The binder, a nanobody (VHH), covered a mixed surface of helices, strands and adjoining loops on its target, a bacterial NADPH-dependent FMN reductase-like domain-containing protein. All structures and outcomes described here were predicted by models, and none was checked by experiment.

Target sequence: MIVLGINGSPRHQGNSSFLMSLFMEEMKKKGHETEVLSAVRLKINPCIGCGHCETKGVCIFDDDFTRIFLPAVIKADILVLSSPVYFYAFPAALKALIDRIQVLWSRKYRLELNEFKGRSRKGVLLAVGATRGKDLFDGLKLTARYFFDAACISYAGDLCYRGIDEKGELEKHPSVHEDVKHLVEDLIQ

Starting nanobody: EVQLVESGGGVVQPGRSLRLSCAASGFKLLLYYMHWVRQAPGKGLEWIGNIMSPSSIKYNPSLKSLVTISRDDSTNTLYLQMNSLRAEDTAIYYCARANSYGRSGLFDYWGKGTLVTVSS

Backbone model:
Amino acid sequence: MIVLGINGSPRHQGNSSFLMSLFMEEMKKKGHETEVLSAVRLKINPCIGCGHCETKGVCIFDDDFTRIFLPAVIKADILVLSSPVYFYAFPAALKALIDRIQVLWSRKYRLELNEFKGRSRKGVLLAVGATRGKDLFDGLKLTARYFFDAACISYAGDLCYRGIDEKGELEKHPSVHEDVKHLVEDLIQ
Amino acid sequence: EVQLVESGGGVVQPGRSLRLSCAASGFKLLLYYMHWVRQAPGKGLEWIGNIMSPSSIKYNPSLKSLVTISRDDSTNTLYLQMNSLRAEDTAIYYCARANSYGRSGLFDYWGKGTLVTVSS
Repeated sequence: MIVLGINGSPRHQGNSSFLMSLFMEEMKKKGHETEVLSAVRLKINPCIGCGHCETKGVCIFDDDFTRIFLPAVIKADILVLSSPVYFYAFPAALKALIDRIQVLWSRKYRLELNEFKGRSRKGVLLAVGATRGKDLFDGLKLTARYFFDAACISYAGDLCYRGIDEKGELEKHPSVHEDVKHLVEDLIQ
Repeated sequence: EVQLVESGGGVVQPGRSLRLSCAASGFKLLLYYMHWVRQAPGKGLEWIGNIMSPSSIKYNPSLKSLVTISRDDSTNTLYLQMNSLRAEDTAIYYCARANSYGRSGLFDYWGKGTLVTVSS
């Protein structure tokens, strides 16, 4: 399978990037092809709500979303979002990518193109948050569900860690390696 | 405020079927891994299974042929269907919420439980 990871963290080598790396290593061990894109390294325009994709099935912007992100998403069998929580939401760079998926939403619901017929595609959310509120990840989970749905991807699971703030802190977590290994095993079955 | 309320327990004869419900309020079930757990008299807790989505349901291997977990998102209600009940299925049945995939100690809310007694 082709496994695409989207790193939403604005920081290099942060806890959510570590979590993504564990997930991708387990996928590689199972013989799957992996690629990771970093949201902050893609040069894109935010969605402007123009409605062009609702009639034409393409976005007016010819940028890294159109040239790099969208083709990679279309090709992927498994799509993984990994992100810290910023104000109960995804960081701005990742959210800008999410908003642009309106093009696939339009193909699915307005134009009814059925371009993913016969393909089983799965989505996973990996998230870390600095606080310990029991609903800390609700916004990310809801946003990810709609994002995956727009791309014709089923929400297949998540790993979310509260109280993780300092760089390197998730590496010391007592169960993260086991959690990732078992999530990957359940995902590919 | 988060609440989980189990119902549907009672006395049932061996070999019969029973469906338990867990009504959730204060959160959307679809955002969480929801679990069923039981405790027989004088025993520890036994994990029955969980659900993340209709396509992501896991069962305790020793129980998987006897139980079915399902969820109704429109009523925010979790279900446990139990078939071919035996005396050893006598227990208090709990639903529990987990915010993430994971195995150890991650349940943040529990129901009060519903008693099932399987008796001739």

Residues were numbered sequentially along each chain. In the starting design, CDR1 lay against the target helix bearing D138, K141, L142 and R145, CDR2 reached Y155 and D186, and CDR3 ran along the D158–C160 strand and onto the helix bearing H182 and L183. Each variant was made from and compared with the best design so far, termed the parent. All mutations were in the binder.

In N99E+G105D, both mutations lay in CDR3, where the N99 backbone had hydrogen-bonded to target K141 and G105 had made no stable contact. The variant was favored by the calculation and became the parent. E99 kept the backbone bond, packed against target F137 and formed a salt bridge with R162. Elsewhere, binder S56 bonded to the target A156 backbone, while D108 and Y109 left target K134. The new charge pair was a plausible cause, although the two mutations were not separated.

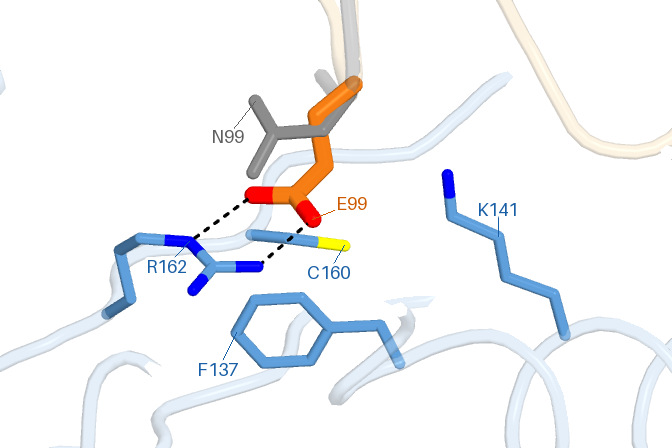
N99E beside target F137, K141 and R162, with the old side chain in gray, the new one in orange and target residues in blue. Dashes in these pictures mark polar contacts in a single prediction; a bond that most other predictions lack is treated as absent in the text.

L30F+L106G altered a CDR1 leucine that rested on target R145 and a CDR3 leucine with no lasting contact. It scored above the parent and was carried forward. F30 lay against target L142 as well as R145 and made a backbone hydrogen bond to the latter, although binder S56 lost its bond. The ring may have covered this nonpolar patch more fully, but L106G could also have contributed.

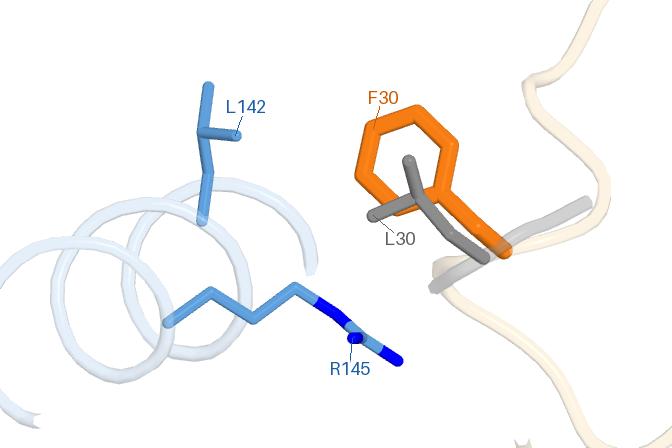
L30F with target L142 and R145.

S104Q lengthened a CDR3 residue that only grazed target H173 and S175. The prediction was essentially unchanged, and the parent was retained. Q104 leaned on H173, a contact that apparently added little.

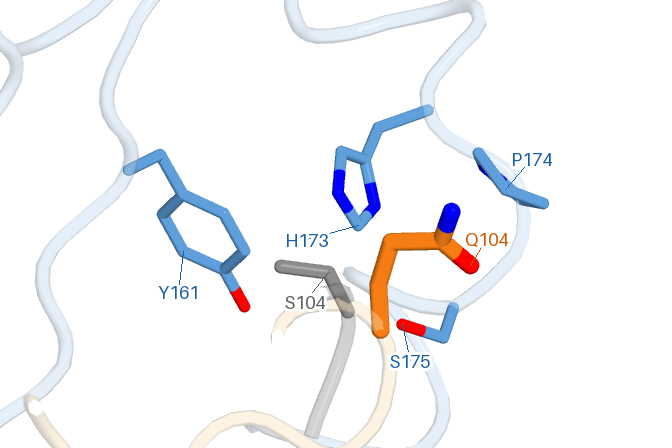
S104Q near target Y161, H173 and S175.

S55V replaced a CDR2 serine that had no persistent contact with the target. This variant was a better predicted binder and became the parent. V55 packed against target S154 and A156, binder S53 hydrogen-bonded to the target Y155 backbone, and binder S56 regained its bond to A156 and packed against it. The small branched side chain probably seated the loop so that its neighbors could engage the target backbone.

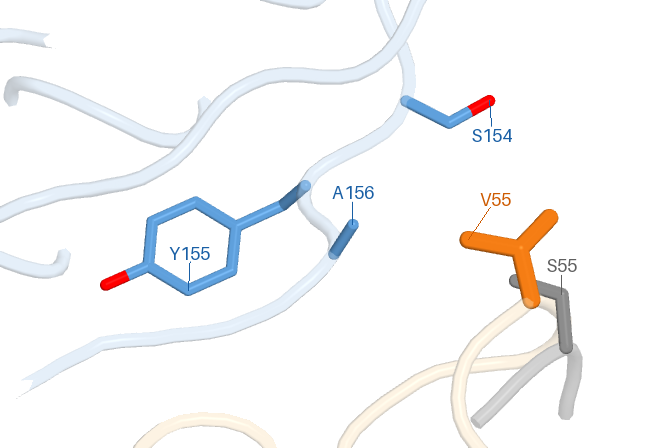
S55V alongside target S154, Y155 and A156.

Y33W+Y101F changed two tyrosines. Y33 in CDR1 had bonded to the target D158 backbone, while Y101 in CDR3 had paired its backbone with that of D158, lain against L159, H182, L183 and D186, and hydrogen-bonded to D186 and the H182 backbone. The variant came out behind in the prediction. F101 lost both side-chain hydrogen bonds and the L159 contact, and W33 touched target G157 and bonded to the D158 side chain instead. Removal of the Y101 hydroxyl was a likely cost, though W33 may have shared responsibility.

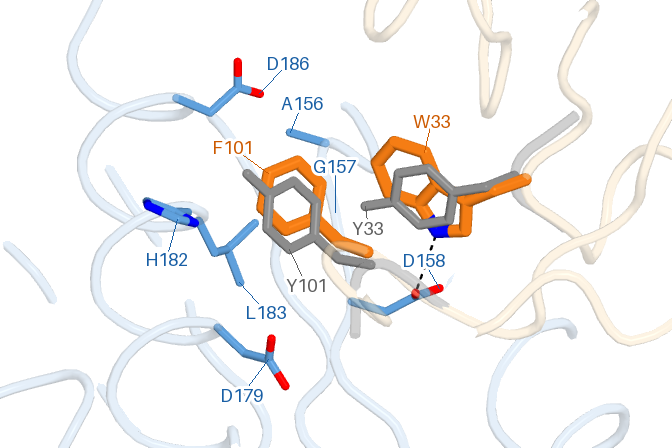
Y33W+Y101F with target G157, D158, H182, L183 and D186.

Y101W+R103Q enlarged the same CDR3 tyrosine and replaced an arginine that brushed target D179. It scored below the parent. W101 preserved the packing and backbone pairing but bonded to the target D179 backbone in place of H182 and D186, and Q103 made no stable contact. This again suggested that an aromatic ring could not stand in for the tyrosine's particular hydrogen bonds, although neither Y101 mutation was examined alone.

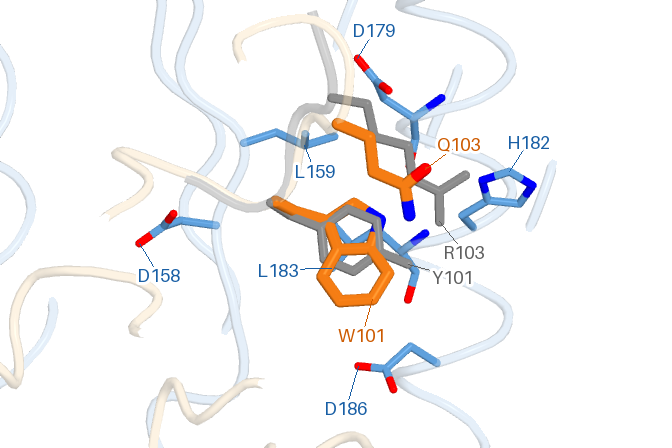
Y101W+R103Q with target L159, D179, H182 and D186.

S56D+R103I changed the CDR2 serine that bonded to and lay against target A156, together with the lightly engaged R103. The calculation strongly disfavored it. I103 gained contacts with target E178 and D179, but D56 scarcely reached A156, binder V55 lost its packing, and binder K58 lost its salt bridge to target D186. A carboxylate beside the target backbone may have dislodged CDR2.

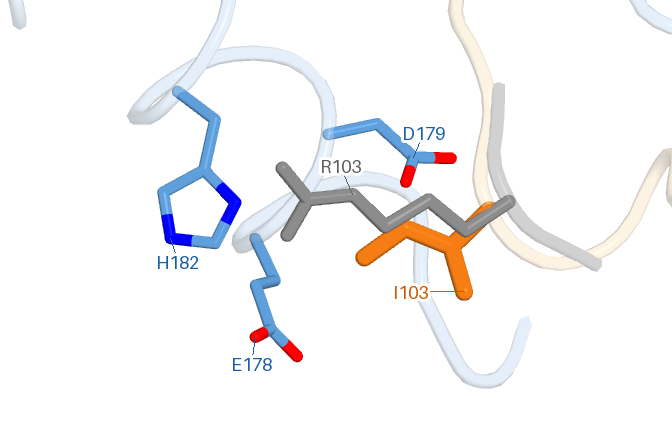
R103I near target E178, D179 and H182.

In Y32H+G102R, the CDR1 tyrosine had packed against and hydrogen-bonded to target D138, and the CDR3 glycine had skimmed L159 and D179. The pair was expected to hurt binding. H32 made only glancing contacts, while R102 lay on target L159 and Y161, and binder Y101 lost touch with L159. Either the loosened hold on D138 or crowding of Y101 could have accounted for this.

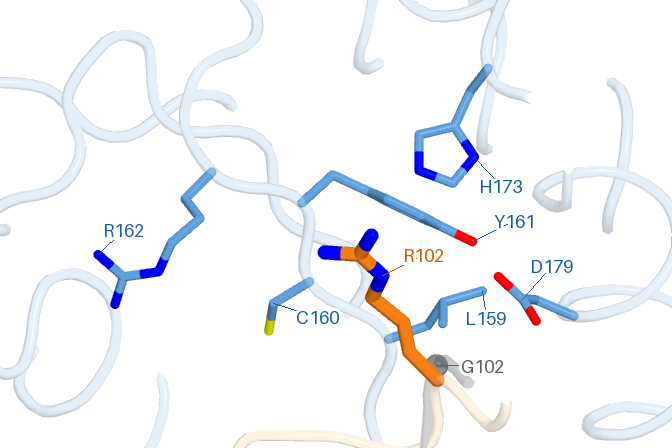
G102R with target L159, Y161 and D179.

S100K replaced a CDR3 serine that sat against target D158, L159 and C160 and bonded to the C160 backbone. The variant was a far poorer predicted binder. K100 made only marginal contacts, and both neighbors lost backbone hydrogen bonds, E99 to target K141 and Y101 to target D158. The long side chain probably could not fit where serine had, and pushed the loop off the strand.

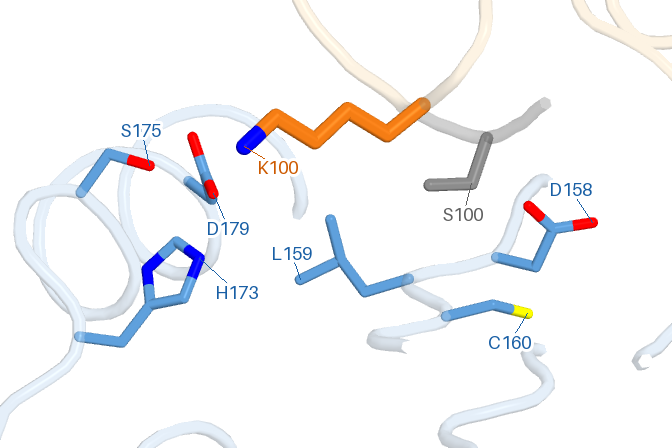
S100K beside target D158, L159 and C160.

F30W+L31S altered adjacent CDR1 residues, of which F30 had covered target L142 and R145, and L31 had nestled among D138, K141 and L142. The parent came out ahead in the prediction. W30 retained the packing but not the bond to R145, S31 kept only a backbone bond to K141, and binder Y32 no longer packed against D138. Loss of the leucine's nonpolar surface seemed a likely cause, but was not isolated.

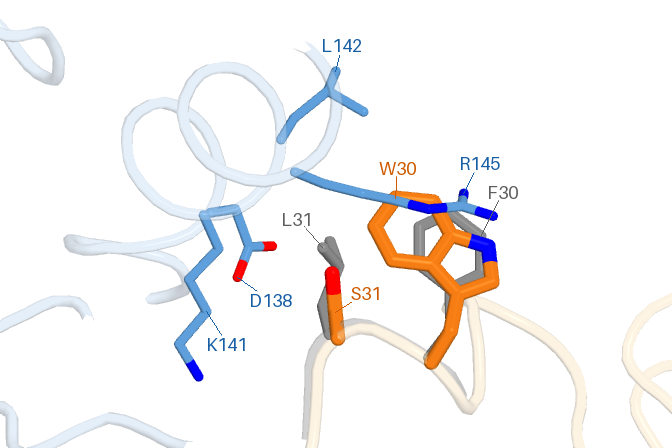
F30W+L31S with target D138, K141, L142 and R145.

V55M+K58D changed the CDR2 valine lying on target S154 and A156 and the lysine paired with target D186. It scored far below the parent. The binder could not be placed reliably, so no new contacts could be assigned. Repulsion between D58 and D186 was a reasonable suspicion, as was a poor fit of the longer methionine.

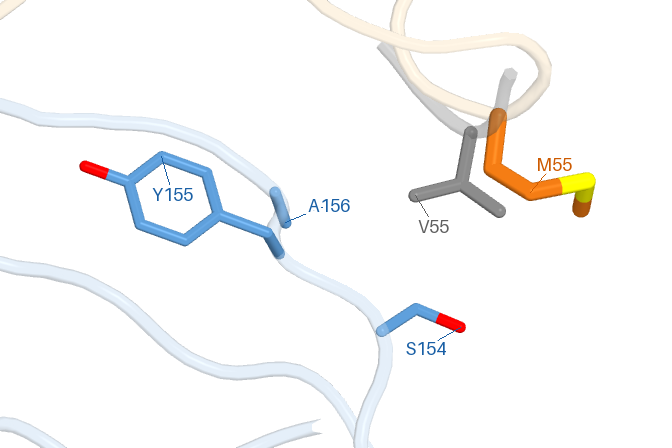
V55M, overlaid on the parent's pose, with target S154, Y155 and A156.

F30L+R103K restored leucine at the position covering target L142 and R145 and exchanged the arginine near D179 for lysine. The variant scored level with the parent, which was kept. L30 touched only R145, while the K103 backbone bonded to D179. The changes may have offset each other, or F30 may have mattered less than its contacts implied.

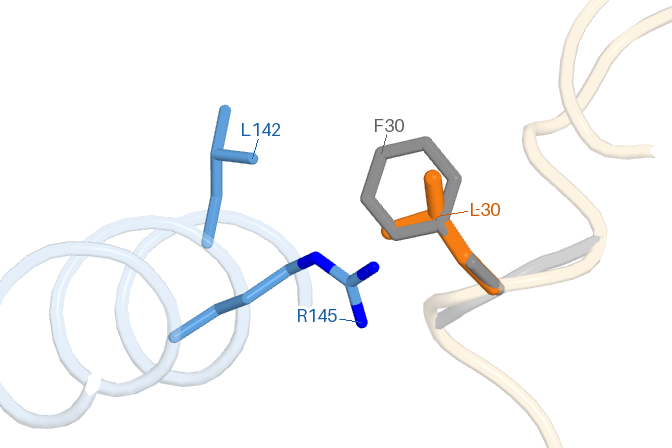
F30L with target L142 and R145.

G102A added a methyl group to the CDR3 glycine lying loosely by target L159 and D179. It was expected neither to help nor to hurt, and was not adopted. A102 touched target Y161, suggesting room for a small side chain but little benefit from one.

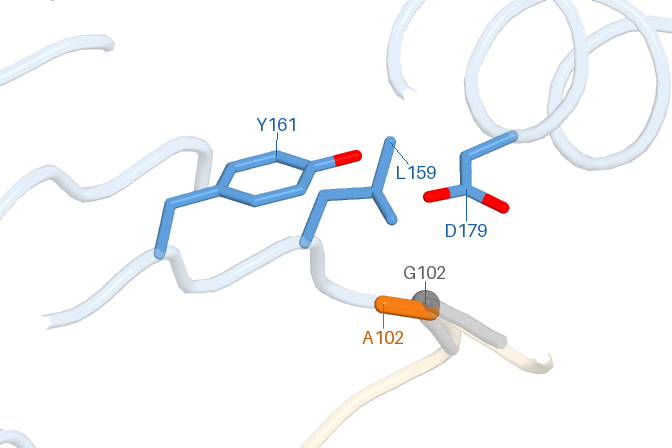
G102A near target L159, Y161 and D179.

S53N+S100R replaced two serines that bonded to the target backbone, at Y155 and C160 respectively. The combination was heavily disfavored by the calculation. No dependable binding geometry emerged to explain it. By analogy with S100K, arginine was probably too large, although an effect of S53N could not be excluded.

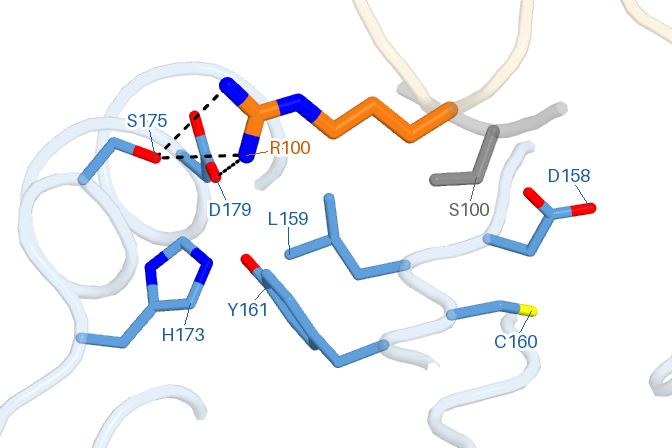
S100R with target D158, L159, C160 and Y161.

E99D+S100K shortened the glutamate that contacted target F137, K141 and R162 and put lysine in place of the strand-bound serine. This variant came out far behind in the prediction. D99 retained only the R162 salt bridge, K100 hardly met the target, and binder Y101 lost its backbone pairing with D158 and its packing on D186. Because S100K alone had been very costly, the effect of E99D remained unclear.

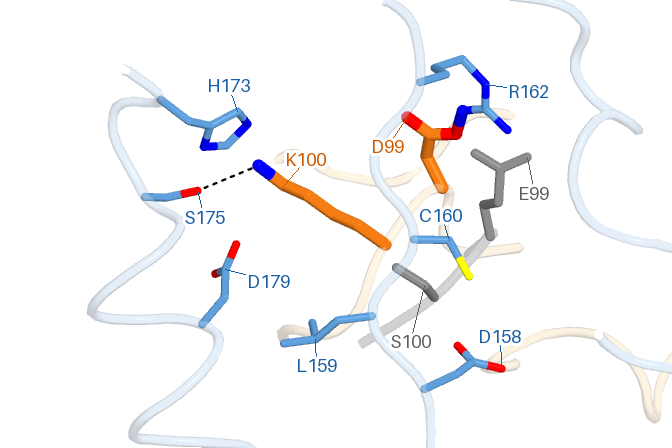
E99D+S100K with target D158, L159, C160 and R162.

Y32W+R103K exchanged the tyrosine bonded to target D138 and the arginine at the edge of D179. It was a much poorer predicted binder than the parent. W32 only skimmed the target, K103 had no stable contact, and binder S100 stopped packing on D158, although binder M52 gained a backbone bond to R145. As R103K had also appeared in a neutral variant, loss of the D138 interaction, seen with histidine too, was the likelier cause.

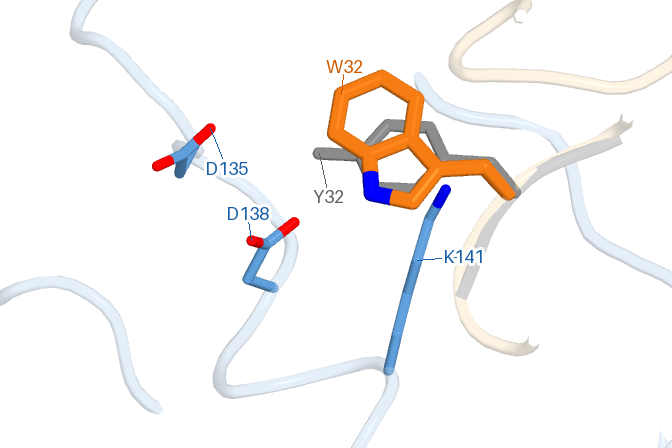
Y32W near target D135, D138 and K141.

The best design overall carried L30F+S55V+N99E+G105D+L106G. It scored far above the starting nanobody, and its interface was predicted with confidence, although framework R71 lay close to the like-charged target R145.

Final nanobody: EVQLVESGGGVVQPGRSLRLSCAASGFKLFLYYMHWVRQAPGKGLEWIGNIMSPVSIKYNPSLKSLVTISRDDSTNTLYLQMNSLRAEDTAIYYCARAESYGRSDGFDYWGKGTLVTVSS

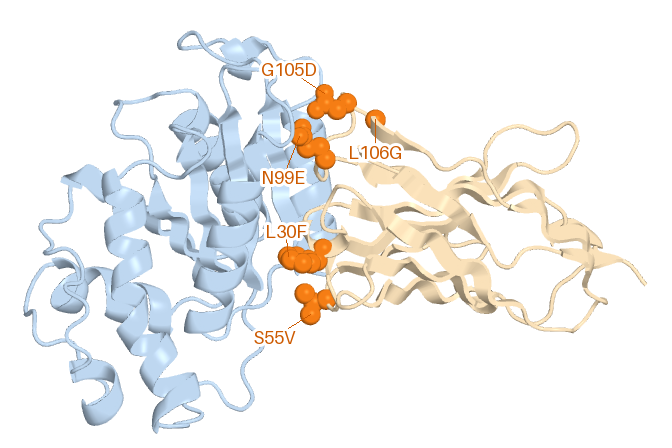
The final complex, with the target in pale blue, the binder in pale orange and side chains that differ from the start as orange spheres.

Taken together, the predictions favored a binder whose CDR3 lay close along the target D158–C160 strand, with a small hydrogen-bonding serine at position 100, a tyrosine at 101 reaching target H182 and D186, and a glutamate at 99 facing target R162. In CDR1, they favored nonpolar side chains at 30 and 31 over the helix around target L142, and tyrosines at 32 and 33 directed at target D138 and D158. In CDR2, the preferred arrangement was a compact valine at 55, backbone-binding serines at 53 and 56, and a lysine at 58 opposite target D186. Extra contacts from binder positions 102–104 brought no evident gain.

The calculations disfavored long, positively charged side chains at 100, as well as variants with aspartate at 56 or 58, serine at 31, or other aromatic rings in place of the interface tyrosines. Of these preferences, only those at 55 and 100 rested on single mutations, and the rest were inferred from paired changes.